# Mutating a minibinder against the copper chaperone CopZ

The target is the copper chaperone CopZ from Niabella.

Target sequence: MKQLGTILLGIMLLMATGVQAQTKTEKISVSGNCGMCKKTIEKAAKTAGAKEAVWDIPTKELLVKYDAKKTSSNKIQNAVADAGYDTRDVKGRDAAYEKLHACCQYERTKTYTAVQQ

Starting binder: SHVLRRLRRRFEELFRDFLENYVPRNFRNYEDPDDLLFDVMDIVYARMKEIFSEFEDEIRRQGLLREAKRLFKDPEMDFFDRLEAKIEELENQ

Co-folded model of the target and the binder:
Amino acid sequence: MKQLGTILLGIMLLMATGVQAQTKTEKISVSGNCGMCKKTIEKAAKTAGAKEAVWDIPTKELLVKYDAKKTSSNKIQNAVADAGYDTRDVKGRDAAYEKLHACCQYERTKTYTAVQQ
Amino acid sequence: SHVLRRLRRRFEELFRDFLENYVPRNFRNYEDPDDLLFDVMDIVYARMKEIFSEFEDEIRRQGLLREAKRLFKDPEMDFFDRLEAKIEELENQ
């Protein structure tokens, strides 16, 4: 009885402390043109830990849902930028942009600060 | 222009070969159909660049480089849509 009660209490305590999810939902501006961009952007975001990632072609907005304890907006944006797509806070890698398919080479008009604070 | 029509014809022949032969033949080799989609797009784009290089001197001599660059973007975007539809067809049988 004492050993069984201790085990049950310890299991419940571990489960209670391990279930704190901090789900965040964010819309992040991401440059792009087409359905191929959409698949690439969403895949990069999901690989970076987004549980949901939907990039909307008309609005150029990436809707992401993620567990803030496992990933972040910055990690998601860096993964998308590594694929060559300009995001709200992170410039797409120039080399990756240059390798994008013609249909995906969006017009780059966004300016980023060269010096990070 | 005659050179741009020949280039467009060569692209369409490439697209049809992939949609009718390569994609159906390789569909079952991919666990994730999106991996097939990305692989095909990469291969076709590389082939489009090779085809373009055959016409590049004539395009430049005729002052058609800007128009020819559009010929990459619009046909490739159309091919992507056709490829997506083809893969979806194969998924649903």

All structures and outcomes here are predictions from a modeled interface, not measurements.

## M41S+F80Q

In the starting binder, the first reference, M41 on helix 2 rests against target M36, and F80 on helix 3 covers target G35, M36 and K39. The mutant ranks worse and is set aside. It cannot be placed reliably on the target, possibly because the smaller, polar side chains remove hydrophobic cover from M36.

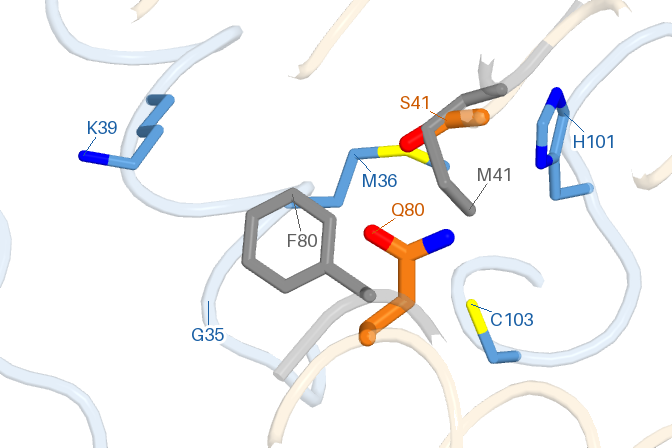
M41S+F80Q near target G35, M36 and K39, with old side chains in gray, new ones in orange and target residues in blue. Here and below, any dashes link polar atoms that lie close in one sampled model; only those that persist from model to model count as bonds in the text.

## L36F+P75L

Neither binder L36 on helix 2 nor P75 on helix 3 touches the target consistently. The mutant comes out ahead in the prediction and becomes the reference. The new residues also lack lasting target contacts, but binder F72 now meets target A102, while binder M77 leaves target C103. The benefit seems indirect: replacing proline may regularize the helix, or phenylalanine may improve internal packing.

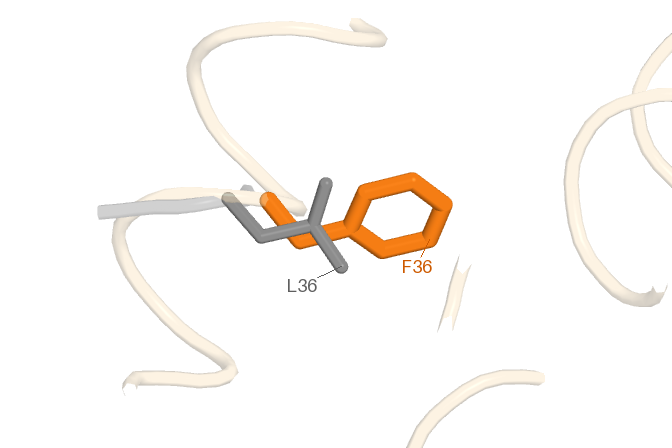
L36F, with no target residue near enough to draw.

## F38V+K73V

Binder F38 on helix 2 lies against target M36 and K39, and binder K73 on helix 3 against target A102. This pair scores below the reference. V38 loses hold of the target, while V73 touches A102 and C103. Binder M77 regains target C103, but binder E76 loses its hydrogen bond to the A102 backbone. Valine may be too short to stand in for the ring at 38.

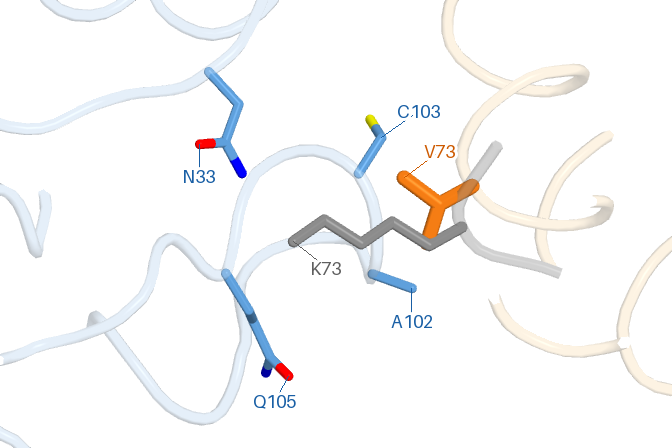
K73V beside target A102, C103 and Q105.

## Y45E+M77A

Binder Y45 on helix 2 contacts target H101 and A102, and binder M77 on helix 3 contacts target C34. The mutations are predicted to stabilize the complex, and both join the reference. E45 stays against H101 and hydrogen-bonds to the A102 backbone. A77 only grazes target C34 and C103, and binder E76 loses its hydrogen bond to H101. A carboxylate suits an exposed backbone NH, which may explain the gain, although neither mutation is tested alone.

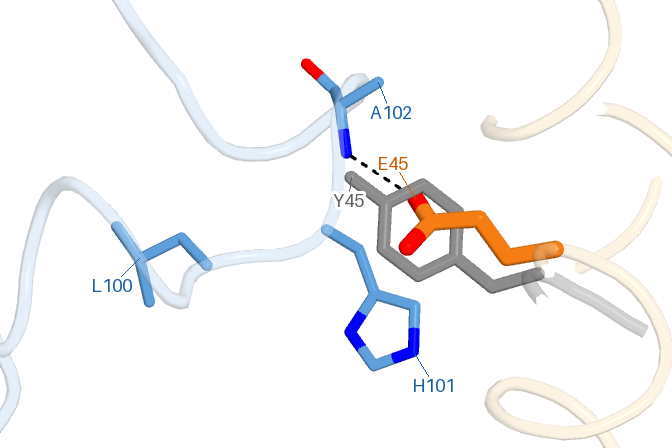
Y45E beside target L100, H101 and A102.

## F80D+D81H

Binder F80 spans target G35, M36 and K39, while its neighbor D81 just brushes G35. The mutant comes out behind in the prediction. D80 hydrogen-bonds to the G35 backbone and still meets M36, but H81 makes no lasting contact, and binder E84 loses its salt bridge to K39. The new hydrogen bond probably cannot repay the lost aromatic surface and charge pairing.

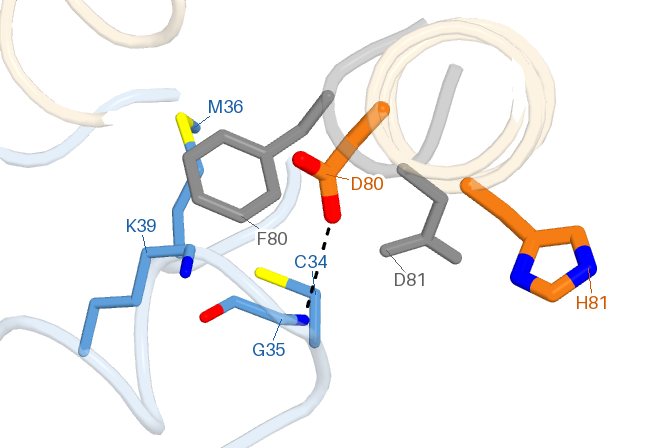
F80D+D81H with target G35, M36 and K39.

## L37W+K73W

Binder L37 on helix 2 touches target K39. Binder K73 lies along target A102 and C103 and hydrogen-bonds to the backbone of target Q105. Predicted affinity decreases sharply. W37 reaches target M36 and K39, but binder F38 loses both, and W73 lacks the Q105 bond. The bulky ring at 37 appears to displace an existing contact.

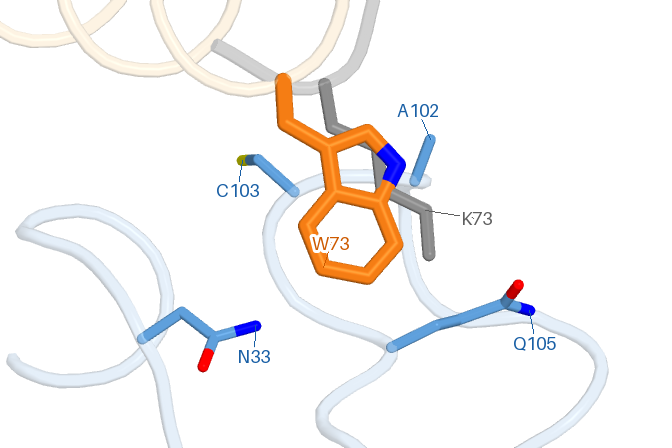
K73W near target A102, C103 and Q105.

## D42T+D81R

Binder D42 on helix 2 hydrogen-bonds to target H101, and binder D81 skims target G35. The mutant ranks worse. T42 hardly reaches H101, and R81 finds no regular partner on the target. Binder E45 picks up a hydrogen bond to H101 as binder E76 loses contact with it, an arrangement that may hold the histidine less well.

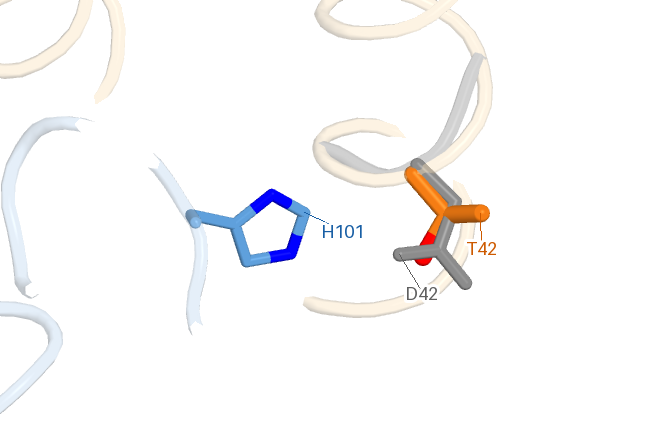
D42T beside target H101.

## F38I+E76F

Binder F38 contacts target M36 and K39. Binder E76, on helix 3, nestles against target H101 and C103 and hydrogen-bonds to the backbone of A102 and C103. The mutant scores far below the reference. Its placement is uncertain, so only chemistry suggests a reason: phenylalanine cannot make glutamate's hydrogen bonds, and isoleucine offers less surface than a ring.

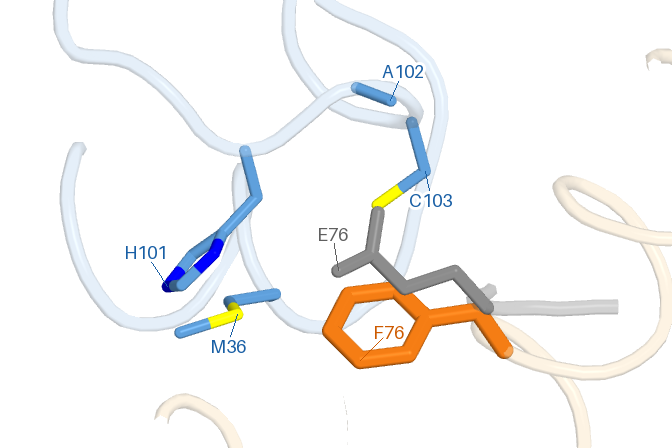
E76F with target H101, A102 and C103.

## F38L+K73R

Binder F38 leans on target M36 and K39, while binder K73 reaches target A102, C103 and Q105. These substitutions are predicted to destabilize the complex. L38 only brushes M36, and R73 keeps A102 and C103 but loses the Q105 hydrogen bond. Hydrophobicity and charge are preserved, so shape probably matters at one or both positions.

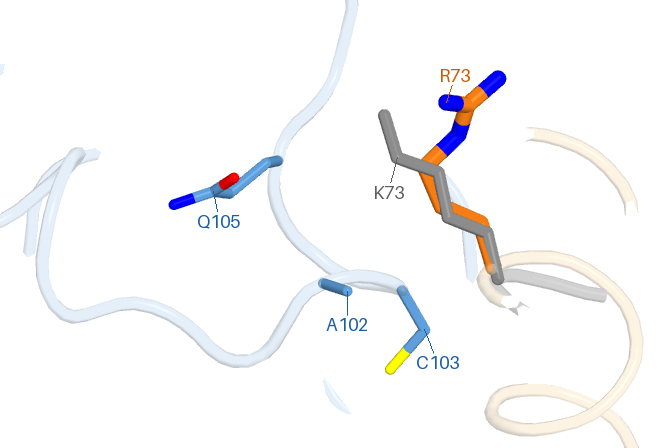
K73R beside target A102, C103 and Q105.

## E45D+F80Y

Binder E45 touches target H101 and bonds to the A102 backbone, and binder F80 covers target G35, M36 and K39. The mutant comes out far behind in the prediction. D45 keeps H101 but loses the hydrogen bond, plausibly because it is one methylene shorter. Y80 retains G35 and M36 but gives up K39. Either loss could contribute.

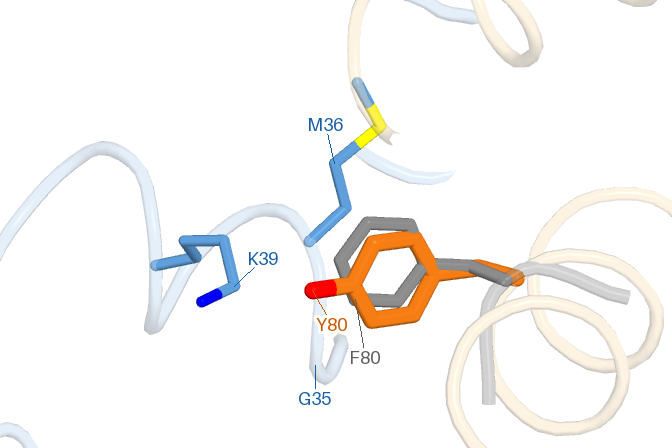
F80Y against target G35, M36 and K39.

## K73E+E76M

Both binder residues hydrogen-bond to the target backbone, K73 at Q105 and E76 at A102 and C103. The mutant ranks far worse. M76 still rests against target H101 and C103, and E73 against A102, but those hydrogen bonds are gone. Filling the space is apparently not enough.

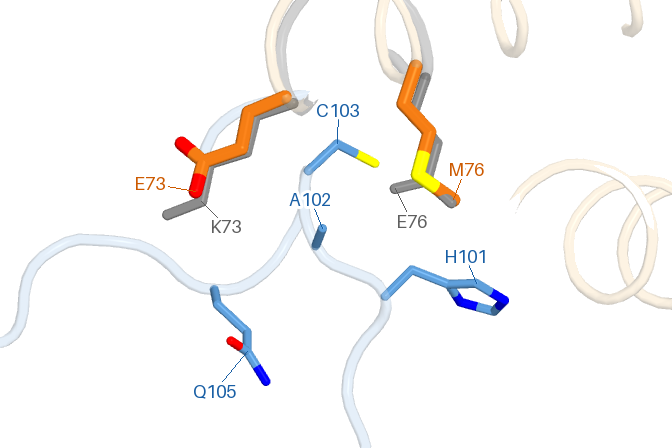
K73E+E76M with target H101, A102, C103 and Q105.

## A77F+F80D

Binder A77 lightly touches target C34 and C103, and binder F80 sits over target G35, M36 and K39. Predicted affinity decreases. F77 gains contact with target N33 and C34, while D80 bonds to the G35 backbone and keeps M36. As in F80D+D81H, binder E84 loses its salt bridge to K39, suggesting that aspartate at 80 disturbs this part of the interface.

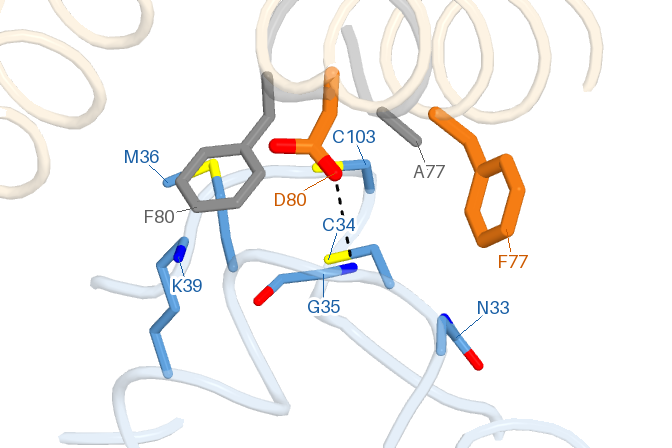
A77F+F80D near target N33, C34, G35, M36 and K39.

## E45H+E76L

Binder E45 and E76 both touch target H101 and bond to the A102 backbone, and E76 also bonds to that of C103. The pair is predicted to destabilize the complex greatly. H45 keeps only contact with H101 and L76 only with C103, while binder K73 loses its bond to target Q105. Dismantling this hydrogen-bond network is the likely cost.

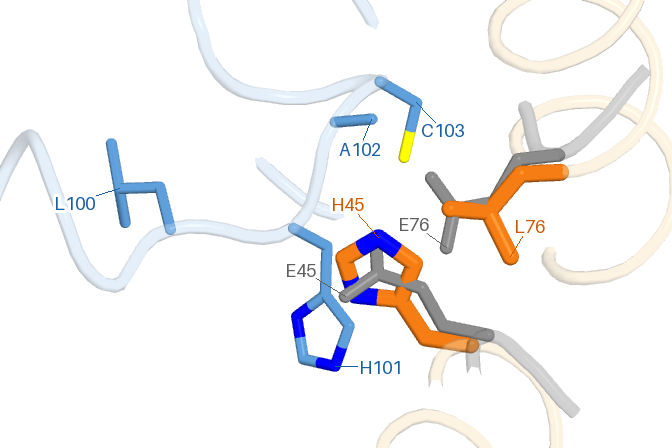
E45H+E76L beside target H101, A102 and C103.

## E76W+A77Y

Binder E76 bonds to the target backbone at A102 and C103, and adjacent A77 grazes target C34 and C103. The mutant scores far below the reference. No dependable binding arrangement emerges. Neighboring large rings may crowd the site, besides removing the carboxylate.

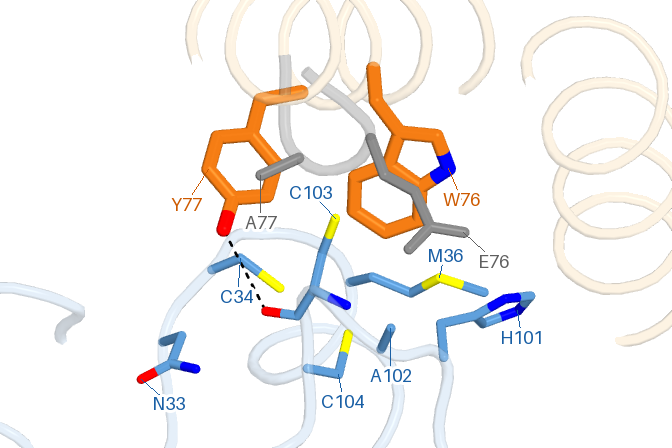
E76W+A77Y with target C34, H101, A102 and C103.

## M41W+K73Y

Binder M41 meets target M36, and binder K73 contacts target A102, C103 and Q105. This mutant ranks far worse. Its position on the target is too uncertain for contacts to explain why. Tryptophan may not fit where flexible methionine does, and tyrosine lacks lysine's charged tip.

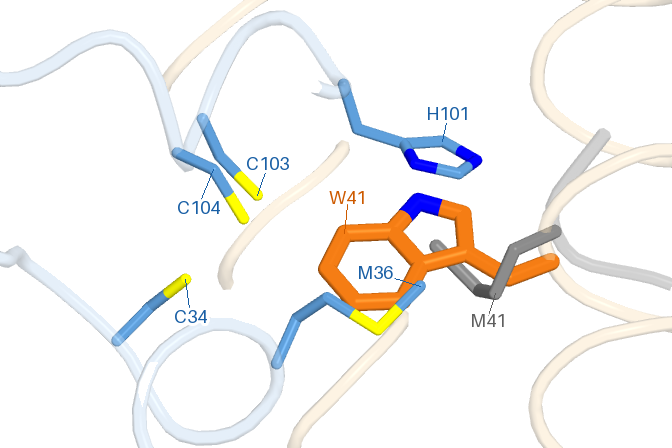
M41W near target M36, H101 and C103.

## E76Y+F80D

Binder E76 engages target H101, A102 and C103, while binder F80 covers target G35, M36 and K39. Predicted affinity decreases steeply, and the complex cannot be modeled with confidence. The earlier F80D mutants lose less, which hints at an added cost from replacing E76, though their partner mutations differ.

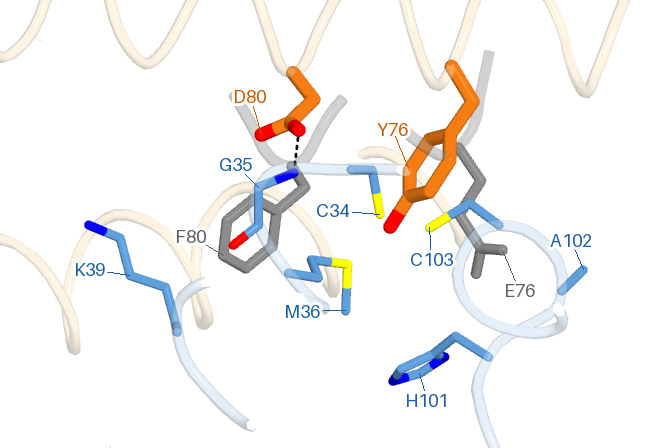
E76Y+F80D with target G35, M36, K39, H101, A102 and C103.

## F72M+K73M

On binder helix 3, F72 touches target A102, and K73 contacts target A102, C103 and Q105. The mutant comes out behind in the prediction. M72 has no persistent target contact, and M73 retains only C103. The loss probably reflects less cover over A102, the missing Q105 hydrogen bond, or both.

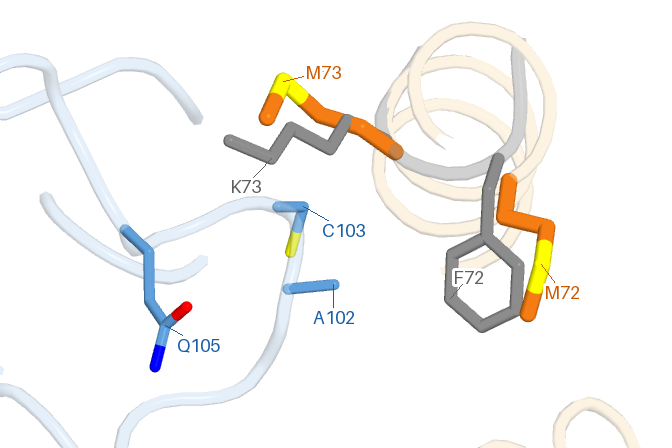
F72M+K73M beside target A102, C103 and Q105.

## E76L+A77M

Binder E76 bonds to the backbone of target A102 and C103, and binder A77 skims target C34 and C103. The mutant scores far below the reference. The restored methionine lies against both cysteines, and L76 against A102 and C103. However, the backbone bonds vanish, as does the one from binder K73 to target Q105. Nonpolar contact again seems a poor substitute.

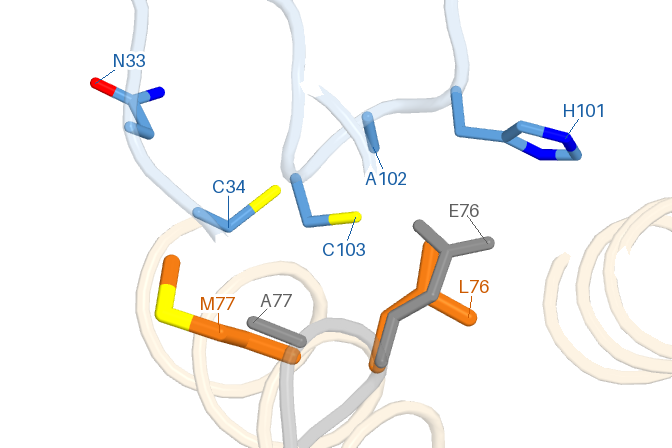
E76L+A77M near target C34, A102 and C103.

## E76D+E84Q

Binder E76 touches target H101 alongside its bonds to A102 and C103, and binder E84 on helix 3 forms a salt bridge with target K39. The mutations are predicted to destabilize the complex severely. D76 keeps the backbone bonds but no longer touches H101, and Q84 scarcely meets K39. Those bonds alone therefore seem insufficient: glutamate's reach, the salt bridge, or both may also matter.

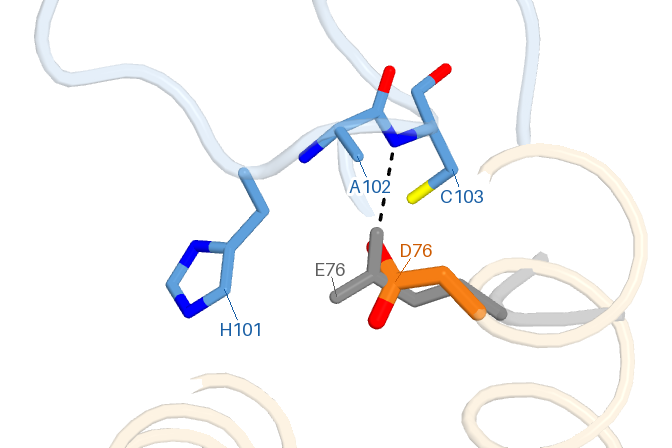
E76D beside target H101, A102 and C103.

## L36F+Y45E+P75L+M77A

The best design carries these four mutations. It ranks far better than the starting binder, and its interface is predicted with confidence.

Final binder: SHVLRRLRRRFEELFRDFLENYVPRNFRNYEDPDDFLFDVMDIVEARMKEIFSEFEDEIRRQGLLREAKRLFKDLEADFFDRLEAKIEELENQ

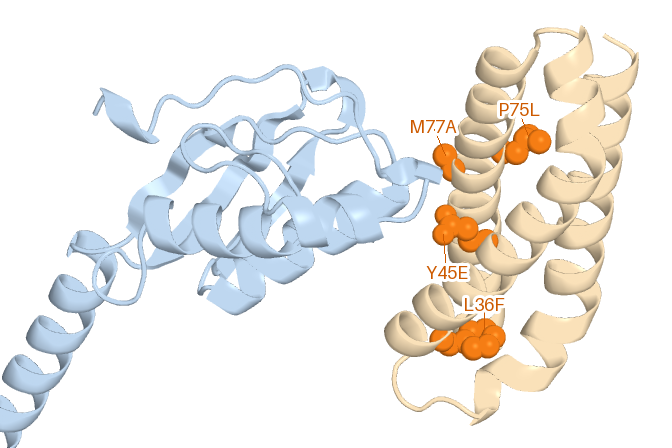
The final complex, with the target in pale blue, the binder in pale orange and the side chains of L36F+Y45E+P75L+M77A as orange spheres.

## What CopZ wants from a binder

Because the mutations come in pairs, preferences at single positions are inferences. Around target H101, A102 and C103, the predictions favor acidic side chains with enough reach: glutamates at binder 45 and 76 to hydrogen-bond to the backbone, and aspartate at 42 for H101. Binder F72 adds cover over A102, and binder K73 reaches the backbone of target Q105.

Around target G35, M36 and K39, the predictions favor a hydrophobic patch of binder L37, F38, M41 and F80, with binder D34 and E84 pairing with the lysine's charge. A small alanine is tolerated at binder 77, and F36 with L75 is favored despite making no lasting target contact.

The clearest thing to avoid is replacing binder E76, since every mutant that does so ranks far worse, even with aspartate. The predictions also disfavor mutants that shrink F38, shorten E45, replace K73, make position 80 more polar, or put tryptophan at 37 or 41.